# Designing a minibinder for a Deinococcus phosphatase

The target is a protein-tyrosine-phosphatase from Deinococcus, possibly one domain of it.

Target sequence: MNSIQNPLRIAWIEDGPPRCPGRLGLTIAPGKKGQGHELRHDRDLTTDLGYLKEQGVTLLVNLMQQDEMQRWHMDDYHAEAARLGLNVRHHPIPDVKTPTDDAAFHALVQDLRDRLRHGETIVIHCLGGLGRSGMLAACLLVQSGLNAHDAIALVRHCRGPRAVEADQPRYVETYARTHTC

Starting binder: QRRTFREEAIRFYRRLKKKYPGYSLRVIYALAFYKARRRFGGDDDDYDEEELFDFLDDYRRRQ

A model of the two together, with the target as the first chain:
Amino acid sequence: MNSIQNPLRIAWIEDGPPRCPGRLGLTIAPGKKGQGHELRHDRDLTTDLGYLKEQGVTLLVNLMQQDEMQRWHMDDYHAEAARLGLNVRHHPIPDVKTPTDDAAFHALVQDLRDRLRHGETIVIHCLGGLGRSGMLAACLLVQSGLNAHDAIALVRHCRGPRAVEADQPRYVETYARTHTC
Amino acid sequence: QRRTFREEAIRFYRRLKKKYPGYSLRVIYALAFYKARRRFGGDDDDYDEEELFDFLDDYRRRQ
Repeated sequence: MNSIQNPLRIAWIEDGPPRCPGRLGLTIAPGKKGQGHELRHDRDLTTDLGYLKEQGVTLLVNLMQQDEMQRWHMDDYHAEAARLGLNVRHHPIPDVKTPTDDAAFHALVQDLRDRLRHGETIVIHCLGGLGRSGMLAACLLVQSGLNAHDAIALVRHCRGPRAVEADQPRYVETYARTHTC
Repeated sequence: QRRTFREEAIRFYRRLKKKYPGYSLRVIYALAFYKARRRFGGDDDDYDEEELFDFLDDYRRRQ
């Protein structure tokens, strides 16, 4: 699938947390090239980042590791986002894993929630927009008042049943017990 | 005693609406259908999302 005939699909989490005028979405890696789980991708990075800007995205959160980005031919990612005036927060998480620095991840969740409260449109991606991205989205929903299971259920409803993978549901459950609002 | 998919969605809607009174109806509808779908274990495609939401919205208005 290419970027011109098939604009990035953003899985919006409906209404986000209560009293949040901002918007939260999940998507696949902009410019993704190669064999995915279901489809072969031949996306254009500039086109995908431009589309995100056109949708009003004010912050793009990239959860891919640097070497992972190199393997998927995304070397120009940060330079191209800067050229287009699209703000990026890069927070690497190992694929199919959980955060390696809990304090940094929890600070990220807090910052994203504050931005959503101020009306920002935020899109999160990893490679597939399912596991790592879904885990972060679920933690944002937990911080906003959903229990862990309902947060994961909402993410999976919006993005798909494969969202929040492997040990990531357990991470969200632990986050909920230690980060009650 | 069997319940239909739609009857189960109504049951989840009632519970979730009370549990999360600050969330929009669209979020409550989405959660209700997701939880009902998981309970039935099927990939039922009889309705699109808009039709399912209209069903719960019609139910709500009649209450």

All structures and binding outcomes here are computed predictions, not measurements.

## Round 1: A30N

Q: Is A30N predicted to improve on the starting binder?

A: No, it is a step backward. Binder Ala30, in helix 2, rests against target His157. With asparagine, no reliable complex emerges; perhaps the larger, polar side chain fits poorly.

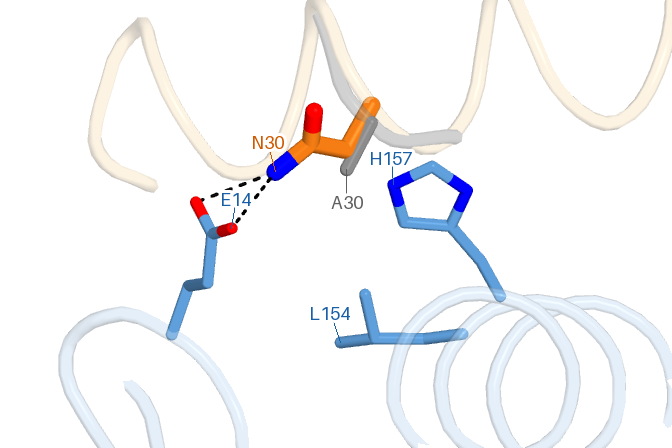
A30N, with the old side chain gray, the new one orange, and target Glu14, Leu154 and His157 blue. Only one of the repeated predictions is pictured each time, with dashes for its possible hydrogen bonds; only those that persist from model to model count as bonds in the text.

## Round 2: V27R and E49N

Q: Will the target be bound less tightly after V27R and E49N?

A: Yes, less tightly, by prediction. Binder Val27 (helix 2) touches target Asp15 and Leu154, while binder Glu49 (helix 3) hydrogen-bonds to target His157. The variant's placement is uncertain, and either substitution could be responsible.

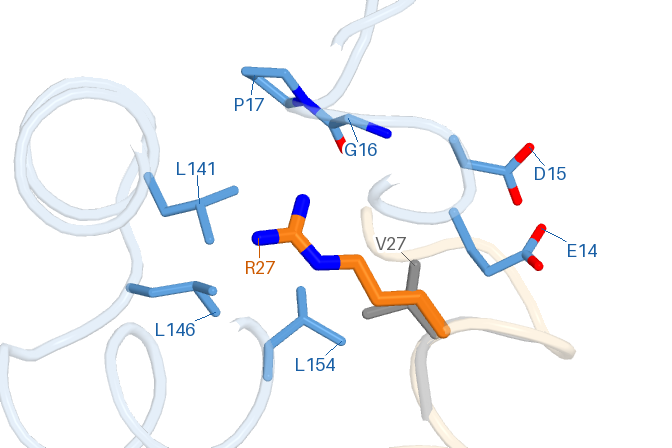
V27R overlaid on the earlier pose, near target Asp15 and Leu154.

## Round 3: Y34I

Q: Does Y34I improve predicted binding?

A: Yes, and it becomes the running best. In helix 2, binder Ile34 keeps tyrosine's contacts with target Ala153 and His157 but drops Arg156. Binder Phe33 replaces Ala30 against target His157, binder Tyr23 gains packing against target Ser144 and Gly145, and binder Leu31 leaves target Ala153. The smaller side chain may let the helix settle differently.

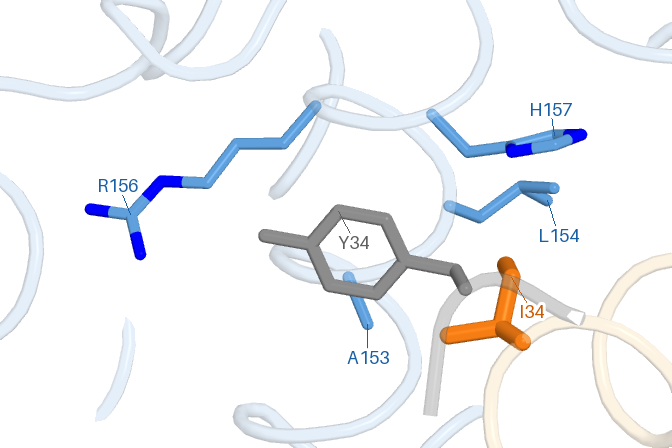
Y34I beside target Ala153, Arg156 and His157.

## Round 4: Y20K and P21V

Q: Are Y20K and P21V a gain or a loss?

A: A large predicted loss, leaving no dependable pose. In the binder's loop, Tyr20 lies against target Gly145, Leu146 and Asp150, hydrogen-bonding to Asp150 and the Asn147 backbone. Binder Pro21 makes no steady contact but may shape the loop.

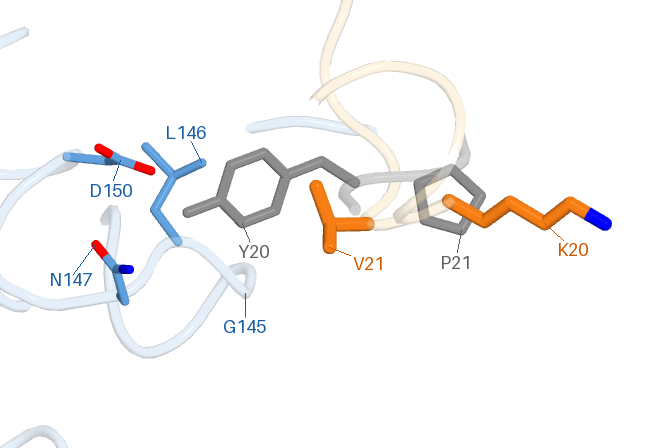
Y20K and P21V overlaid on the earlier pose, near target Leu146, Asn147 and Asp150.

## Round 5: Y20E and Y23K

Q: Are Y20E and Y23K expected to beat the running best?

A: No, they are a long step backward, with no convincing complex. Both binder loop tyrosines go, including Tyr23, which packs and hydrogen-bonds along the target backbone from Ser144 to Leu146. Flexible, charged replacements probably cover this stretch poorly.

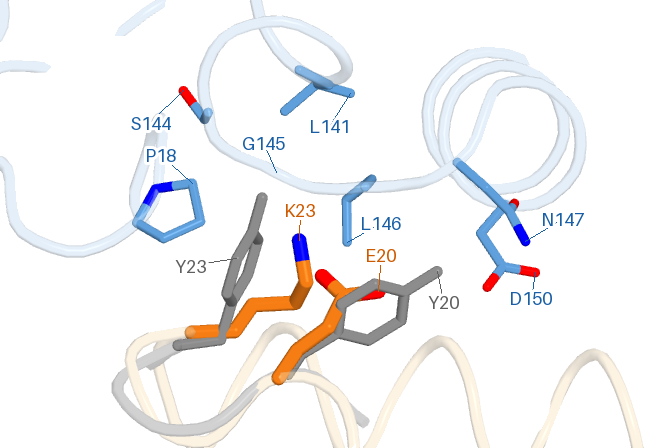
Y20E and Y23K overlaid on the earlier pose, near target Ser144, Leu146 and Asp150.

## Round 6: I34F and E49L

Q: Will I34F and E49L loosen predicted binding?

A: Yes, greatly, and the pose becomes uncertain. Phenylalanine may crowd target Ala153 and His157, where binder Ile34 fits, and leucine cannot make binder Glu49's hydrogen bond to that histidine. Their effects are not separated.

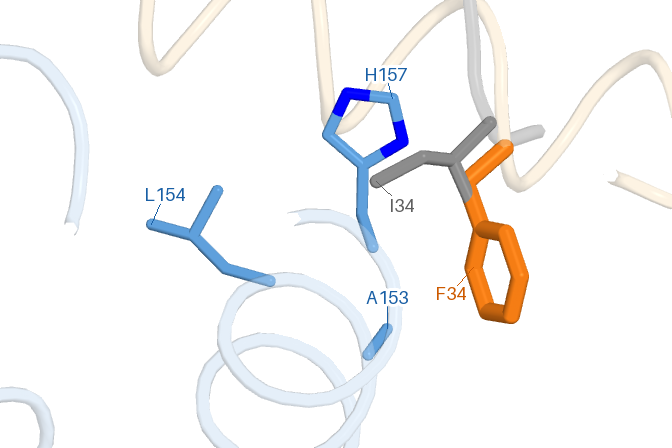
I34F beside target Ala153, Leu154 and His157.

## Round 7: Y23R and K35Y

Q: Do Y23R and K35Y improve modelled binding?

A: Yes, greatly, and both are carried forward. Binder position 35, in helix 2, trades a salt bridge to target Asp150 for a hydrogen bond to it, plus packing against His149, Asp150 and Ala153. Binder Arg23 hydrogen-bonds to target Ser144 and touches Leu146, but loses tyrosine's backbone bonds to Gly145 and Leu146. Broader coverage of the target helix may explain the gain.

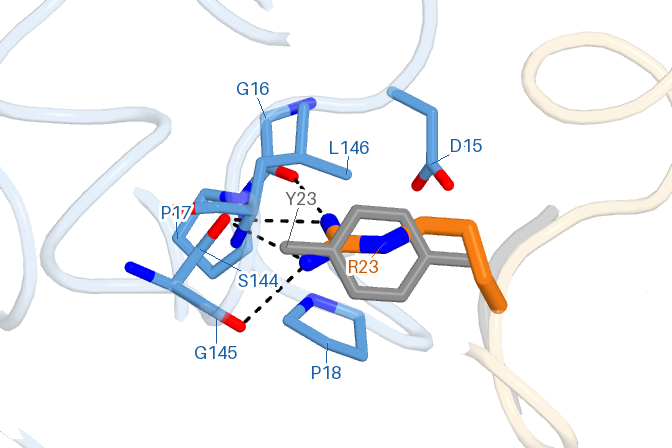
Y23R beside target Ser144, Gly145 and Leu146.

## Round 8: L16H and Y20K

Q: Is L16H with Y20K a gain or a loss?

A: A large computed loss, without a trustworthy pose. Binder Leu16, in helix 1, only grazes target Asp150, so losing binder Tyr20's ring and hydrogen bonds seems the likelier cause.

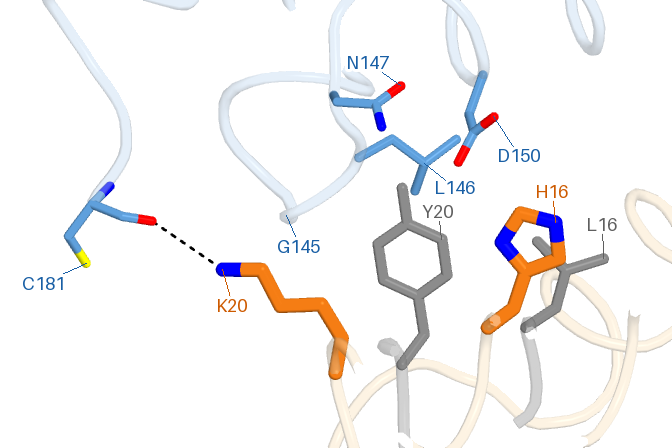
L16H and Y20K near target Leu146, Asn147 and Asp150.

## Round 9: Y20E

Q: Is Y20E alone predicted to improve on the running best?

A: No, it is a major setback, with no reliable placement. This isolates binder Tyr20, which covers target Leu146 and hydrogen-bonds to Asn147 and Asp150. Glutamate lacks the ring and probably repels the aspartate.

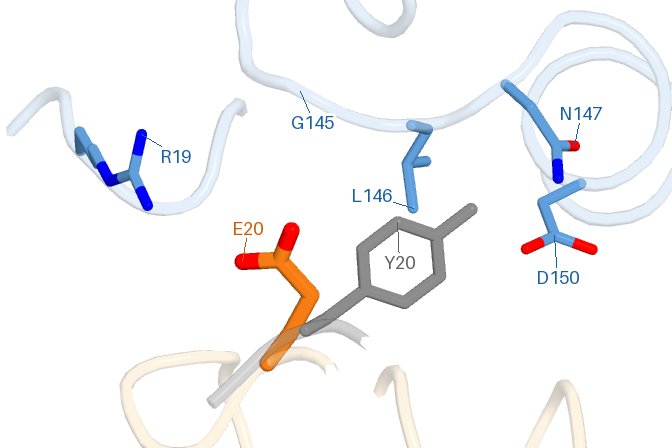
Y20E beside target Leu146, Asn147 and Asp150.

## Round 10: L16Y and R26H

Q: Will the target be held less tightly after L16Y and R26H?

A: Yes, far less tightly in the model. Binder position 16 still only brushes target Asp150, while position 26 (helix 2) goes from grazing target Glu14 to packing against it. Binder Tyr35 loses its packing against target Asp150 and Ala153, suggesting an indirect cost.

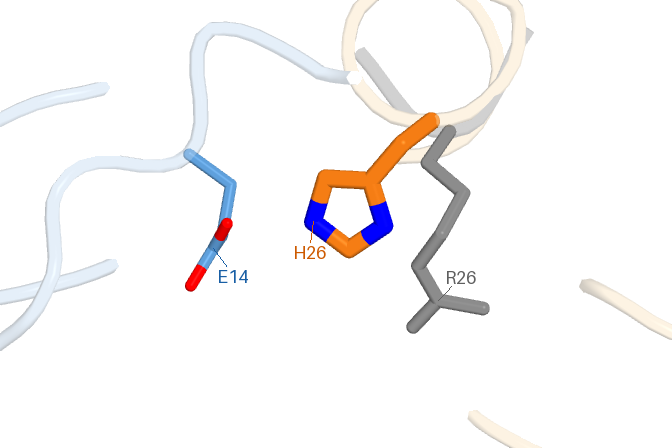
R26H beside target Glu14.

## Round 11: F33P and Y35E

Q: Do F33P and Y35E improve predicted binding?

A: No, they make it much worse, and no clear pose emerges. Proline removes the binder ring touching target His157 and may distort helix 2. Glutamate replaces binder Tyr35's broad contact with a negative charge near target Asp150.

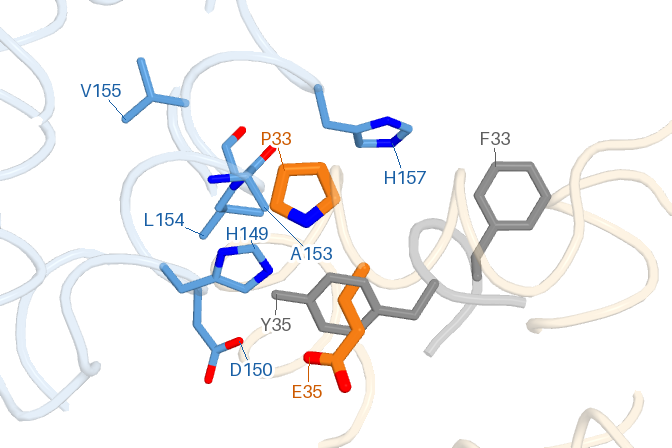
F33P and Y35E overlaid on the earlier pose, near target His149, Asp150 and His157.

## Round 12: K19H and Y20S

Q: Do K19H and Y20S bring a gain or a loss?

A: A heavy predicted loss, with uncertain placement. Binder Lys19, in helix 1, forms a salt bridge with target Asp150, which binder Tyr20 also engages. Mostly neutral histidine and short serine probably replace neither interaction.

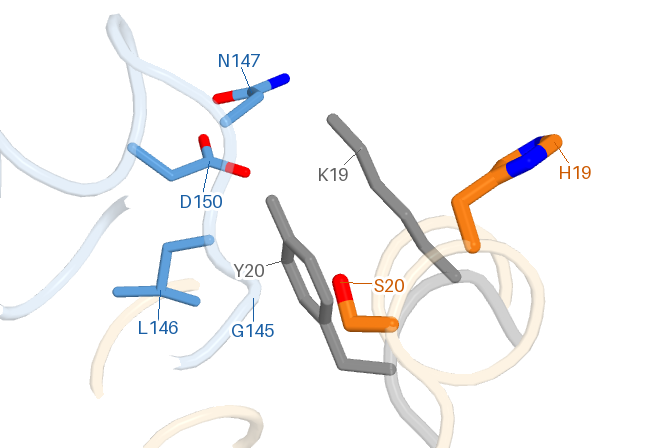
K19H and Y20S overlaid on the earlier pose, near target Asn147 and Asp150.

## Round 13: L31A

Q: Is L31A expected to surpass the running best?

A: No, it falls far behind, without a credible pose. Binder Leu31, in helix 2, lies against target Asp150. Alanine may leave a gap at the interface or within the binder.

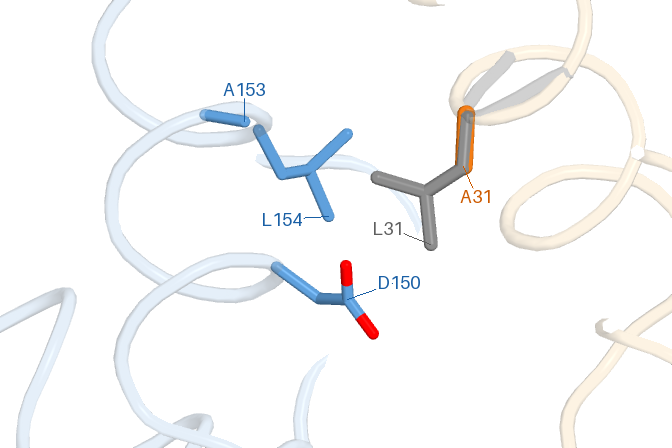
L31A overlaid on the earlier pose, near target Asp150, Ala153 and Leu154.

## Round 14: F33Y and F53Y

Q: Will F33Y and F53Y loosen binding?

A: No, predicted binding tightens, and both join the running best. Binder Tyr33 keeps phenylalanine's contact with target His157, which binder position 53 (helix 3) now grazes. Binder Val27 gains contact with target Leu146. These small shifts do not clearly explain the gain.

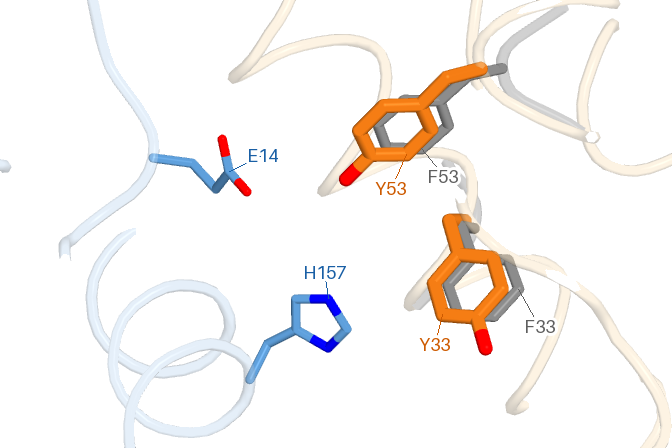
F33Y and F53Y near target Glu14 and His157.

## Round 15: R23K and Y35F

Q: Do R23K and Y35F improve computed binding?

A: No, they make it far worse. Binder Lys23 keeps the salt bridge that arginine now makes with target Asp15, and the Ser144 hydrogen bonds, but stops packing against target Arg19 and Ser144. Binder Val27 leaves target Leu146. Binder Phe35 retains its packing but cannot hydrogen-bond to target Asp150. That missing hydroxyl may matter, though it is not tested alone.

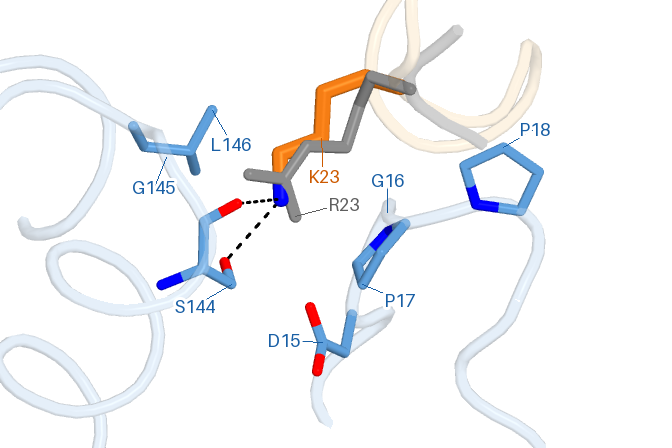
R23K beside target Asp15, Ser144 and Leu146.

## Round 16: R23Y

Q: Is R23Y a gain or a loss?

A: Seemingly neither: the prediction is a wash, so binder Arg23 stays. Tyrosine gives up the salt bridge to target Asp15 but touches Pro17, Gly145 and Leu146 and hydrogen-bonds to Ser144. Binder Arg26 gains packing, while Ser24 and Val27 lose some. The tie suggests that K35Y supplies much of round 7's gain.

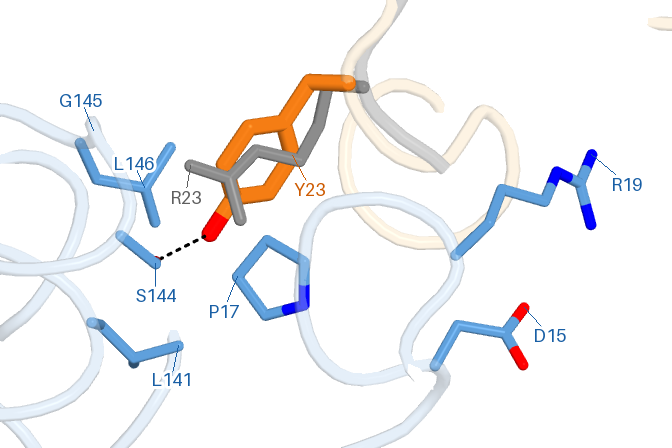
R23Y beside target Asp15, Pro17, Ser144 and Leu146.

## Round 17: S24G and L31D

Q: Are S24G and L31D predicted to improve on the running best?

A: No, they are a large step backward, with no dependable complex. Binder Ser24 touches target Gly16, and glycine may slacken the binder's loop. Replacing binder Leu31 with aspartate probably sets like charges together at target Asp150.

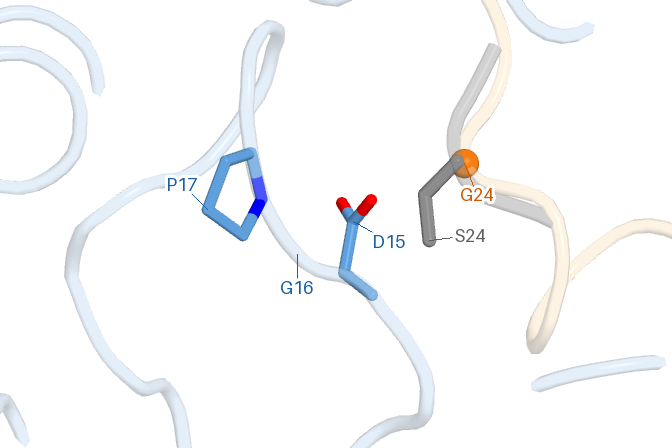
S24G overlaid on the earlier pose, near target Asp15, Gly16 and Pro17.

## What this target wants

The overall best comes from round 14. It carries Y23R, F33Y, Y34I, K35Y and F53Y, and is predicted to bind far better than the start.

Final binder: QRRTFREEAIRFYRRLKKKYPGRSLRVIYALAYIYARRRFGGDDDDYDEEELYDFLDDYRRRQ

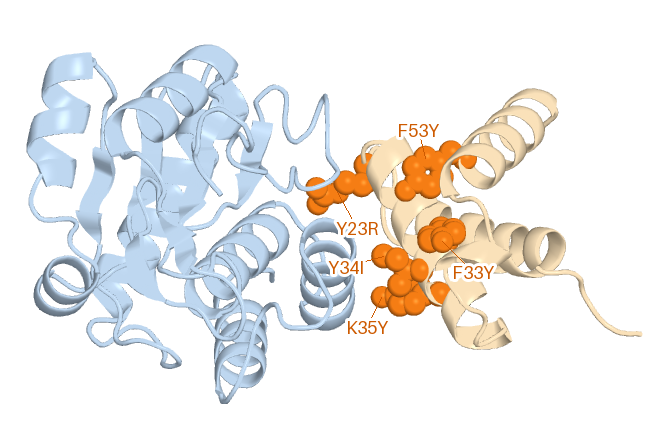
The final complex, with the target pale blue, the binder pale orange and the substituted side chains as orange spheres.

The predictions favor surrounding target Asp150 with binder tyrosines at 20 and 35, which both pack and hydrogen-bond, alongside hydrophobic Leu31 and positive Lys19. Single substitutions support Tyr20 and Leu31 most directly.

Near target His157, they favor isoleucine over tyrosine at binder position 34 and alanine over asparagine at 30. The best design also keeps an aromatic ring at 33 and hydrogen-bonding Glu49. Binder position 23 accepts arginine or tyrosine, both hydrogen-bonding to target Ser144.

They disfavor acidic or shortened side chains facing target Asp150 and, less certainly, proline within the binder's helix 2.